Interviewer: The site on this Bacteroidota metal-sulfur cluster biosynthetic enzyme mixes greasy loops and helices with charged groups. How can a nanobody cover the former while satisfying the latter? Positions count sequentially along each chain, without antibody numbering.

The target: MDPILKEQIEDTIASVMHPAIDLSLTTLGMVKKVVITDDTVEVIFAFPFANIPIANQLIDSVRIPVTNLGAKFSYEVVIMTEEERQRFLQLEASAWKGNQG

The starting nanobody: QVQLQESGGGLVQAGGSLRLSCAASGSTSSISATGWYRQAPGKEREFVAGIGLYAGILYADSVKGRFTISRDNAKNTVYLQMNSLKPEDTAVYYCAVGLLESGKRSYSDPGAYDYWGQGTQVTVSS

Computed backbone of the complex, before any changes:
């Protein structure tokens, strides 16, 4: 993949925010890994438990901007380890303090 | 639209316990956060505890270790267990909910909530 496009895709994914938590999916650890090959972007999502609220909306919030940049999109879903889940819950709680912007 | 009903307030001696309930009805599937707030006479409303979409929990420093928030999704009810109560905990306690469709915002800011309960009085005698 073109190095400029690859960086643009990585930055785009990193900028995707959770709709209800004032943190990015990447900071939350919900986007765990991004693998970019020739024309394909594979995202490993990690969720705190099976069948989380709004799972498909979260996946689409990454898929749509990636496909708009001309890349193919694939994904896998894994469940967070206990340590990852505890960190995620602390991050959700910290975003309750939020900001105005 | 969501309706909230608080219950469980009352008079208790210092060191005692109360459990508050916040039962939600109506369009509850879009609730993304539930918070407890309190307001003492002559003071501003202050955040007590909150629980998020994925059960992440935040407590005000003044209540940590004494209060516990929990949620029963089957009953659409959030609880506030208040232990080791002090006279300074005396206030009207309000529950509030934020909706997913209202977007991101600070849940420790009372302006971030879409619906509020009517309040329940908690009085702690010394």
């Amino acid at each position: 993949m073109d190095p400029i496009l690859k960086e643009q895709i990585e930055d785009t994914i990193a900028s995707v925010m959770h709709p209800a938590i004032d943190l990015s999916l990447t900071t939350l650890g919900m986007v765990k890994k991004v693998v970019i090959t020739d024309d394909t972007v594979e995202v490993i999502f990690a969720f705190p438990f099976a069948n989380i609220p709004i799972a498909n909306q979260l996946i689409d919030s990454v898929r749509i901007p990636v496909t708009n940049l001309g890349a193919k999109f694939s994904y896998e879903v894994v469940i967070m380890t206990e340590e990852e889940r505890q960190r995620f819950l602390q991050l959700e709680a910290s975003a309750w303090k939020g900001n105005q912007g | 639209q969501v309706q909230l009903q608080e219950s469980g307030g009352g008079l208790v001696q210092a060191g005692g316990s109360l459990r508050l309930s916040c039962a939600a009805s109506g369009s509850t599937s879009s609730i993304s956060a539930t918070g407890w707030y309190r307001q003492a006479p002559g003071k501003e409303r202050e955040f007590v505890a909150g629980i998020g979409l994925y059960a992440g929990i935040l407590y005000a420093d003044s209540v940590k270790g004494r209060f516990t928030i929990s949620r029963d999704n089957a009953k659409n009810t959030v609880y506030l267990q208040m232990n080791s109560l002090k006279p300074e905990d005396t206030a009207v306690y309000y529950c509030a909910v934020g909706l997913l469709e209202s977007g991101k915002r600070s849940y420790s800011d009372p302006g971030a909530y879409d619906y509020w309960g009517q309040g329940t009085q908690v009085t702690v005698s010394s």

Designer: It begins with CDR2 against the target's Pro53 and Glu92, and CDR3 reaching Ala20 and Trp96. All structures and outcomes here are computed predictions, untested by experiment.

Interviewer: Y54V in CDR2: keep or toss?

Designer: Toss; predicted binding is far worse. The binder's Tyr54 hydrogen-bonds to the target's His18 and Pro53 backbone, and nestles among Ile21, Met30, Ile52 and Phe88. Valine yields no reliable pose, probably because it can neither fill that pocket nor make those bonds.

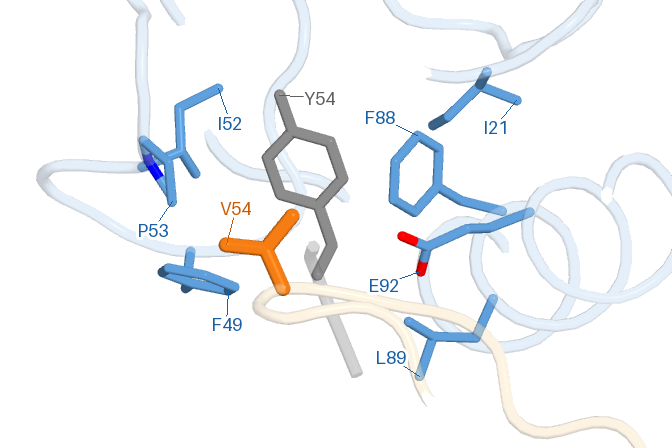
Y54V overlaid on the earlier pose near target Ile21, Ile52 and Phe88, with the old side chain gray, the new orange and the target blue. The close-ups each come from a single predicted structure, whose polar contacts are dashed; the text goes by what most predictions agree on, which may be fewer bonds.

Interviewer: Does S106N in CDR3 help or hurt?

Designer: It helps, in the prediction, and becomes the baseline. Serine hydrogen-bonds to the backbone of the target's Trp96 and Lys97, while asparagine only grazes Ala95 and Gly98. The binder's Tyr107 also loses a bond to target Ala20. However, its Arg105 now engages target Pro19 and its Tyr54 reaches Phe49, so the benefit may come from the loop resettling.

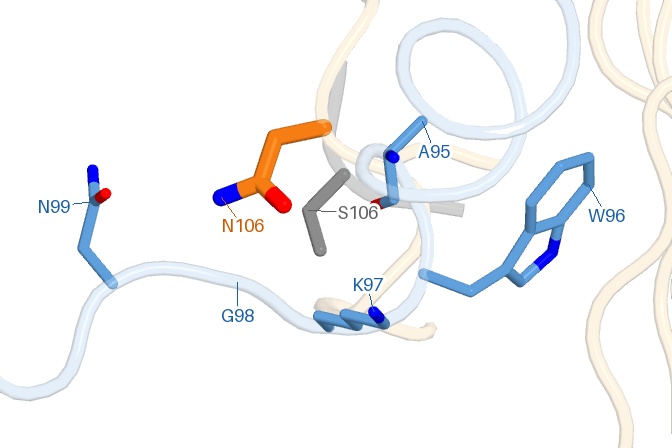
S106N beside target Ala95, Trp96, Lys97 and Gly98.

Interviewer: Would A33I in CDR1 help or hurt the interaction?

Designer: Hurt, badly, by the model. The binder's Ala33 rests against the target's Trp96, and with isoleucine the complex becomes uncertain. A branched side chain probably crowds the ring.

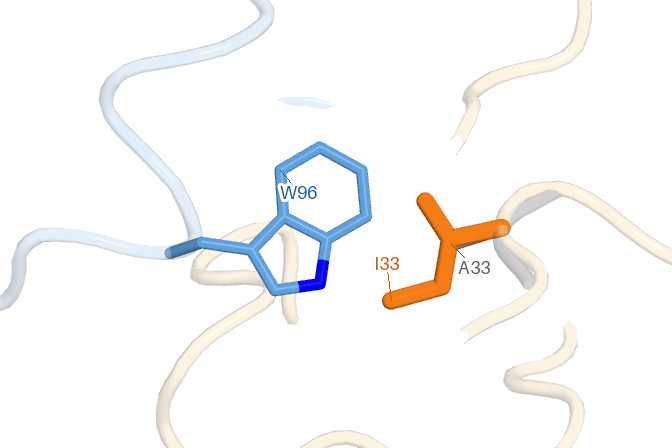
A33I overlaid on the earlier pose beside target Trp96.

Interviewer: Does the R105G design bind less well than the baseline?

Designer: Yes, less well, as predicted. In CDR3, Arg105 lies along the target's Pro19 to Asp22 and hydrogen-bonds to the His18 and Pro19 backbone. Glycine merely brushes Ala95 and Trp96, and the binder's Phe47 loses Trp96. Holding that target loop seems to take a long side chain.

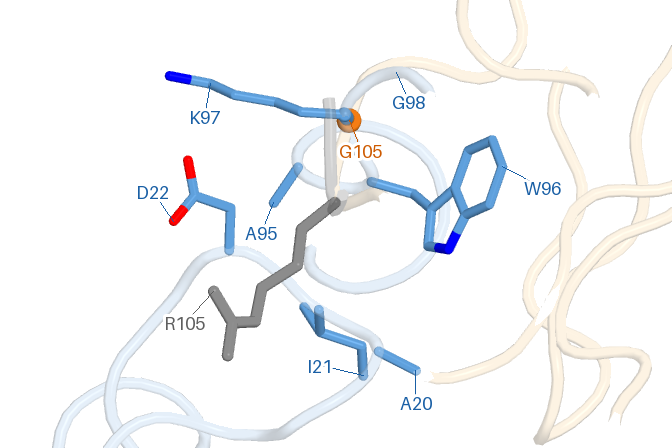
R105G with target Ala20, Ile21, Asp22, Ala95 and Trp96.

Interviewer: What does Y54G do to binding?

Designer: It weakens predicted binding severely, leaving no dependable pose. Glycine could still offer the backbone bond to the target's Glu92, but the ring and hydroxyl are gone, presumably leaving the pocket empty.

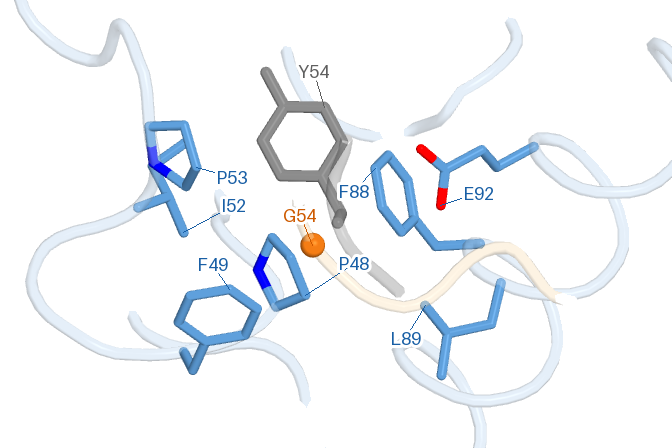
Y54G overlaid on the earlier pose near target Phe49, Ile52, Phe88 and Glu92.

Interviewer: S32E in CDR1: keep or toss?

Designer: Toss; computed binding falls sharply. The binder's Ser32 only skims the target's Ala20, yet glutamate leaves the placement unresolved. So light a contact explains little, though a larger, charged group may fit poorly beside that nonpolar spot.

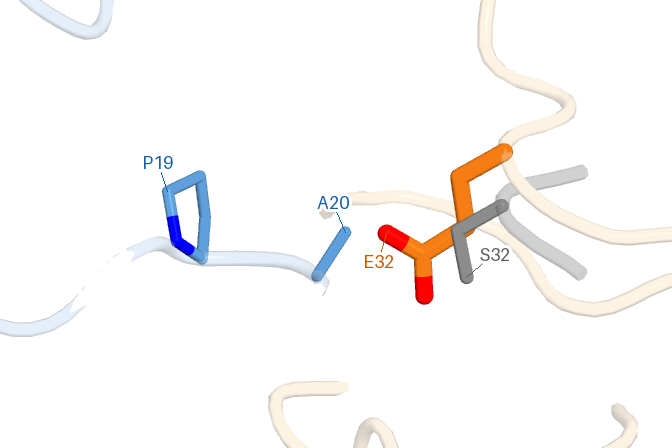
S32E near target Pro19 and Ala20.

Interviewer: Does Y54F help or hurt?

Designer: It is predicted to hurt greatly, with no trustworthy pose. Phenylalanine retains the ring and removes only the hydroxyl. That suggests the tyrosine's side-chain hydrogen bonding, around the target's His18 and Pro53, is needed alongside its packing.

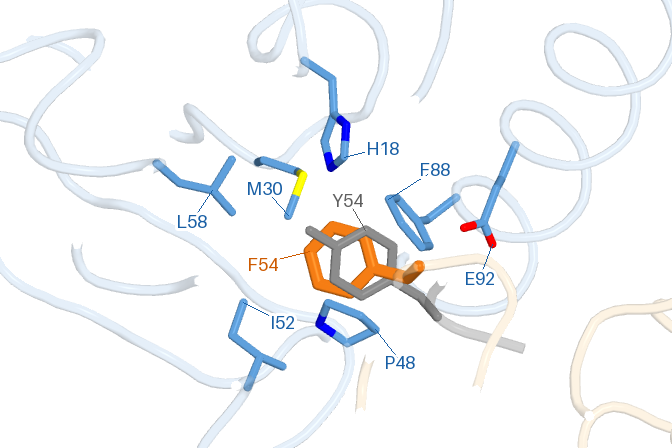
Y54F with target His18, Met30, Ile52 and Phe88.

Interviewer: Would R105K help or hurt the interaction?

Designer: Help, the model says, so lysine joins Asn106 in the baseline. It still covers the target's Pro19 to Asp22 and bonds to the His18 backbone, but drops arginine's bond to Pro19. The binder's Ser108 gains a bond to the target's Trp96 backbone. Perhaps a slimmer positive side chain lets CDR3 sit more comfortably.

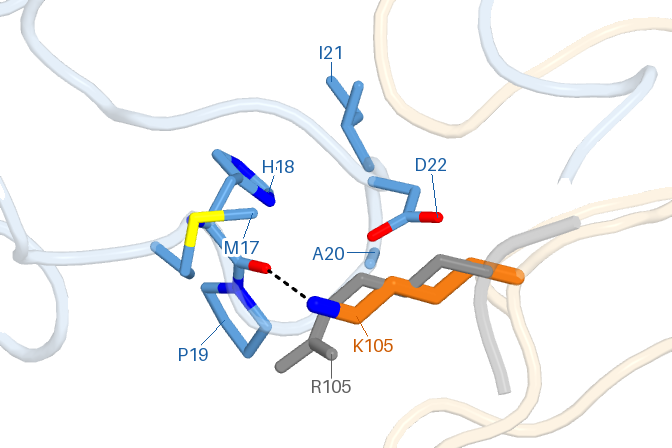
R105K along target His18, Pro19, Ala20, Ile21 and Asp22.

Interviewer: Does the L53Q design bind less well than the baseline?

Designer: Yes, far less well in the prediction. In CDR2, Leu53 leans on the target's Pro53 and Ile54 while its backbone bonds to Glu92. Glutamine gives no convincing pose, plausibly because its polar amide suits that greasy patch poorly.

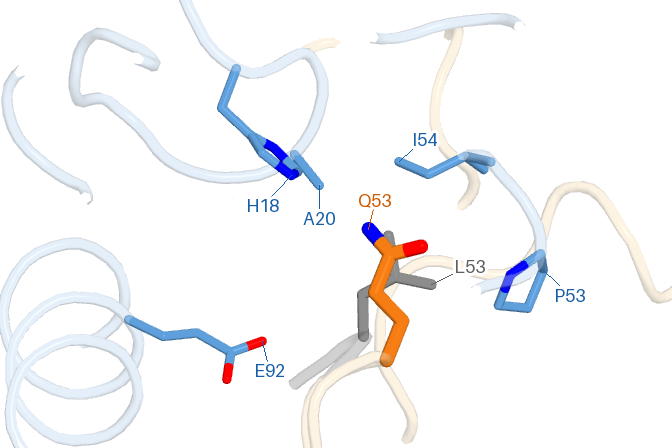
L53Q near target Pro53, Ile54 and Glu92.

Interviewer: What does Y107G in CDR3 do to binding?

Designer: It greatly weakens modelled binding. The binder's Tyr107 lies against the target's Trp96, and their backbones share a hydrogen bond. Glycine retains only a faint touch. Losing the backbone bond too suggests the ring helps hold this stretch in position.

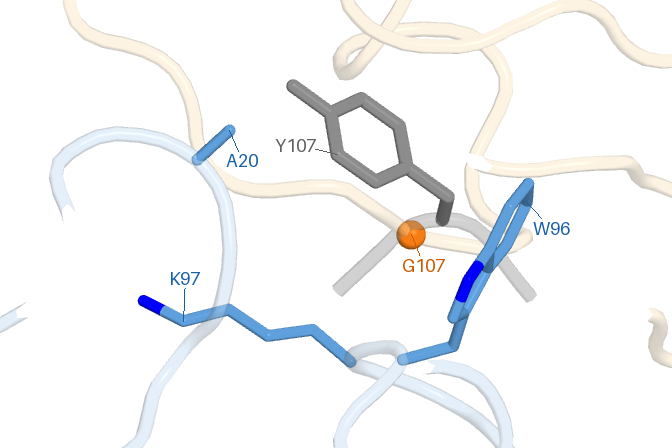
Y107G with target Ala20, Trp96 and Lys97.

Interviewer: Y54F again, now alongside Lys105: keep or toss?

Designer: Toss; expected binding is again far worse, and the pose uncertain. The change in CDR3 apparently cannot compensate for the missing hydroxyl.

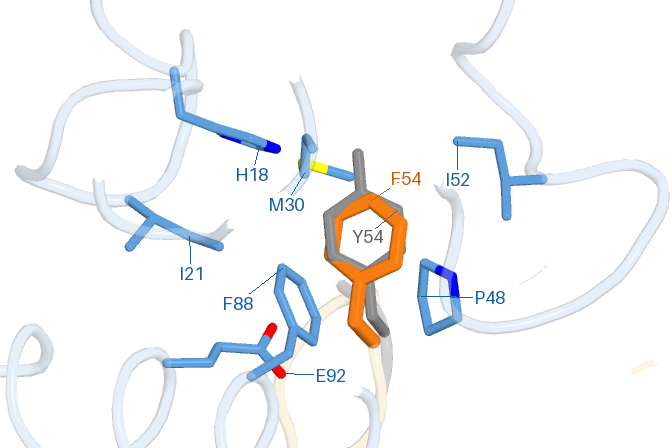
Y54F in the Lys105 baseline, with target His18, Ile21, Met30 and Phe88.

Interviewer: Does L53W help or hurt?

Designer: It hurts heavily, by prediction, and no clear pose emerges. Tryptophan is hydrophobic but probably too bulky for leucine's place against the target's Pro53 and Ile54. Taken with glutamine, it suggests both size and polarity matter here.

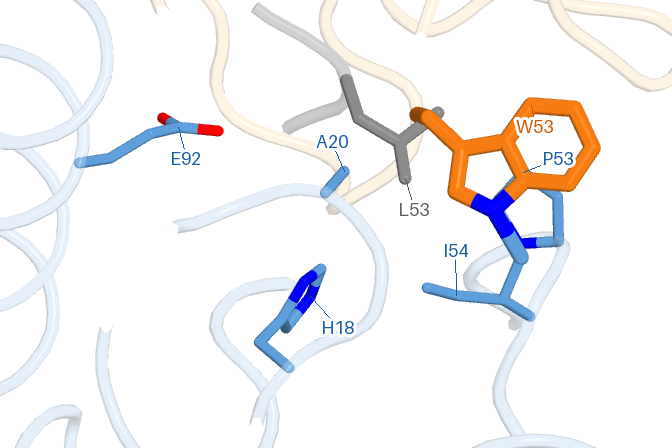
L53W near target Pro53, Ile54 and Glu92.

Interviewer: Would L58Y in CDR2 help or hurt the interaction?

Designer: Hurt, by a large predicted margin. The binder's Leu58 makes only glancing contact with the target's Ala93 and Trp96. Tyrosine presses against Trp96 and Lys97, and the binder's Ser108 adds packing on Trp96. These contacts don't explain the decline; touching more is no guarantee of fitting better.

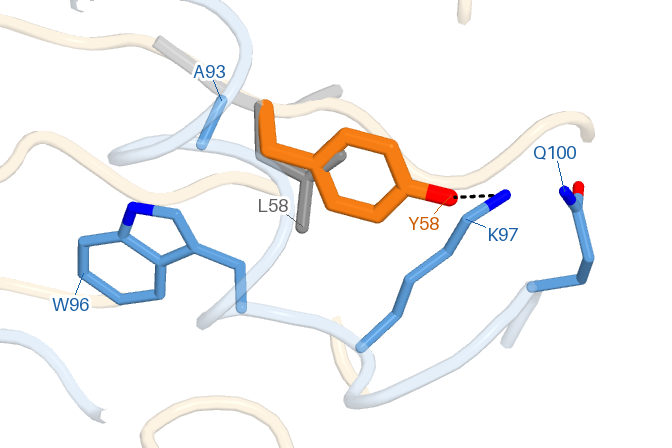
L58Y beside target Ala93, Trp96 and Lys97.

Interviewer: Does the Y54W design bind less well than the baseline?

Designer: Yes, far less well, the model indicates, with no settled pose. Tryptophan is aromatic and can donate a hydrogen bond, but its wider ring system likely cannot reproduce tyrosine's geometry beside the target's His18.

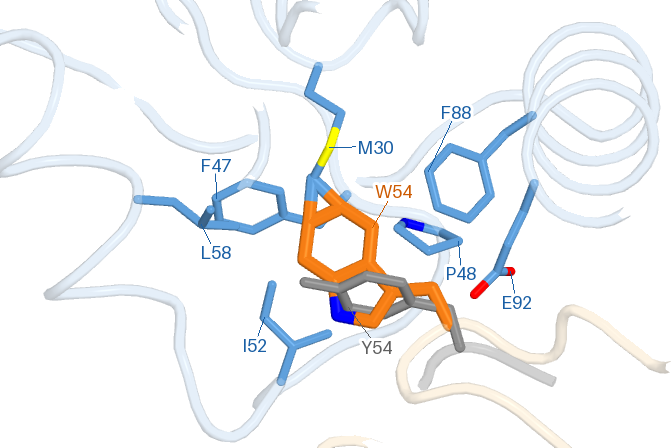
Y54W with target Met30, Ile52, Phe88 and Glu92.

Interviewer: What does N106S, restoring the starting residue, do to binding?

Designer: It weakens computed binding sharply. Asparagine lightly meets the target's Trp96 to Gly98; serine grazes Asp22 and Ala95 without recovering its original hydrogen bonds. The binder's Leu58 and Tyr113 gain contacts with target Lys97 and Trp96 respectively, but its Lys105 slips off Ala20 and Ile21. This supports the idea that Asn106 positions its neighbour.

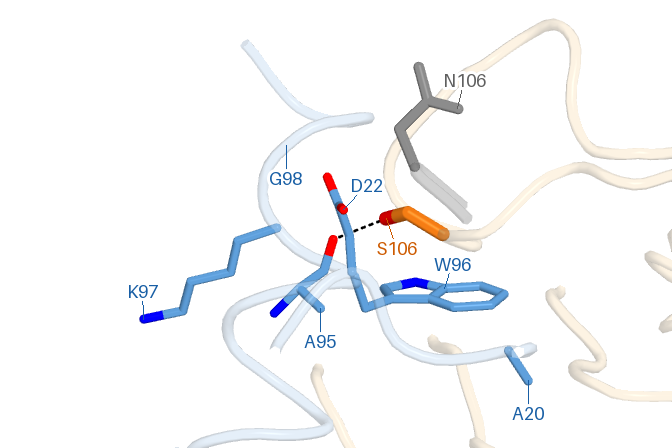
N106S with target Ala20, Asp22, Ala95 and Trp96.

Interviewer: G52I in CDR2: keep or toss?

Designer: Toss; predicted binding is far worse. The binder's Gly52 sits just within reach of the target's Glu92 and Trp96, and with isoleucine the model cannot place the nanobody reliably. There is probably too little room.

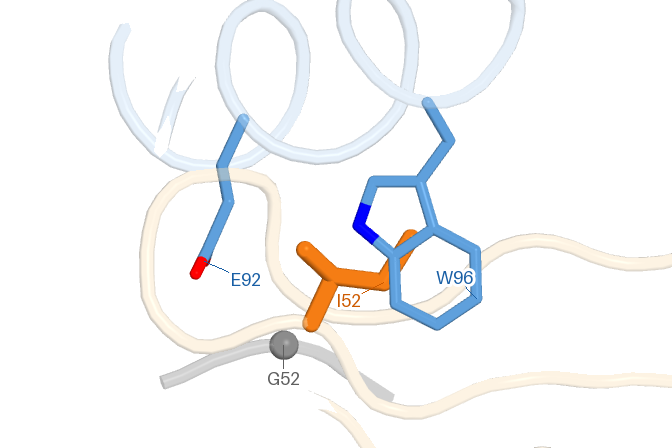
G52I overlaid on the earlier pose near target Glu92 and Trp96.

Interviewer: Which design is best overall?

Designer: The one carrying S106N and R105K. It is predicted to bind far better than the start, with a confidently modelled interface.

Its sequence: QVQLQESGGGLVQAGGSLRLSCAASGSTSSISATGWYRQAPGKEREFVAGIGLYAGILYADSVKGRFTISRDNAKNTVYLQMNSLKPEDTAVYYCAVGLLESGKKNYSDPGAYDYWGQGTQVTVSS

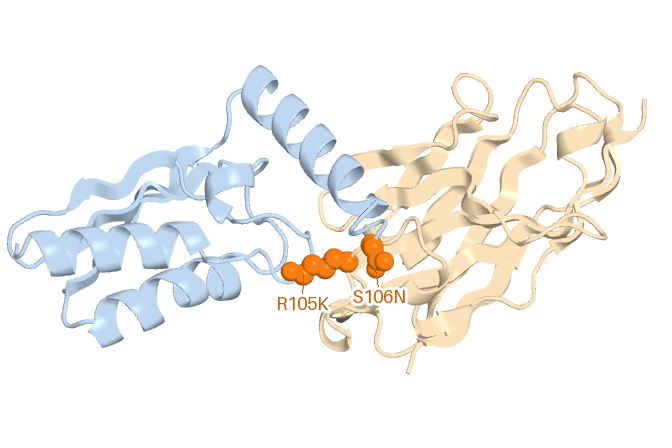
The whole final complex, target pale blue and binder pale orange, with the mutated side chains as orange spheres.

Interviewer: So what does this target want from a binder?

Designer: The predictions favor tyrosine at binder position 54, filling the pocket and hydrogen-bonding to the target's His18; no tested replacement serves. Beside it, they favor a medium-sized hydrophobe, Leu53, with CDR2's backbone bonding to target Glu92.

In CDR3, they favor the long, positive Lys105 along the target's Pro19 to Asp22, with Asn106 next door. Around the target's Trp96, they favor the binder's aromatic Tyr107 and small Ala33, accompanied by Phe47 packing and Ser108 hydrogen bonds.

They argue against added bulk at binder positions 33, 52, 53 and 58, glutamate at 32, a polar amide at 53, and glycine at 105 or 107.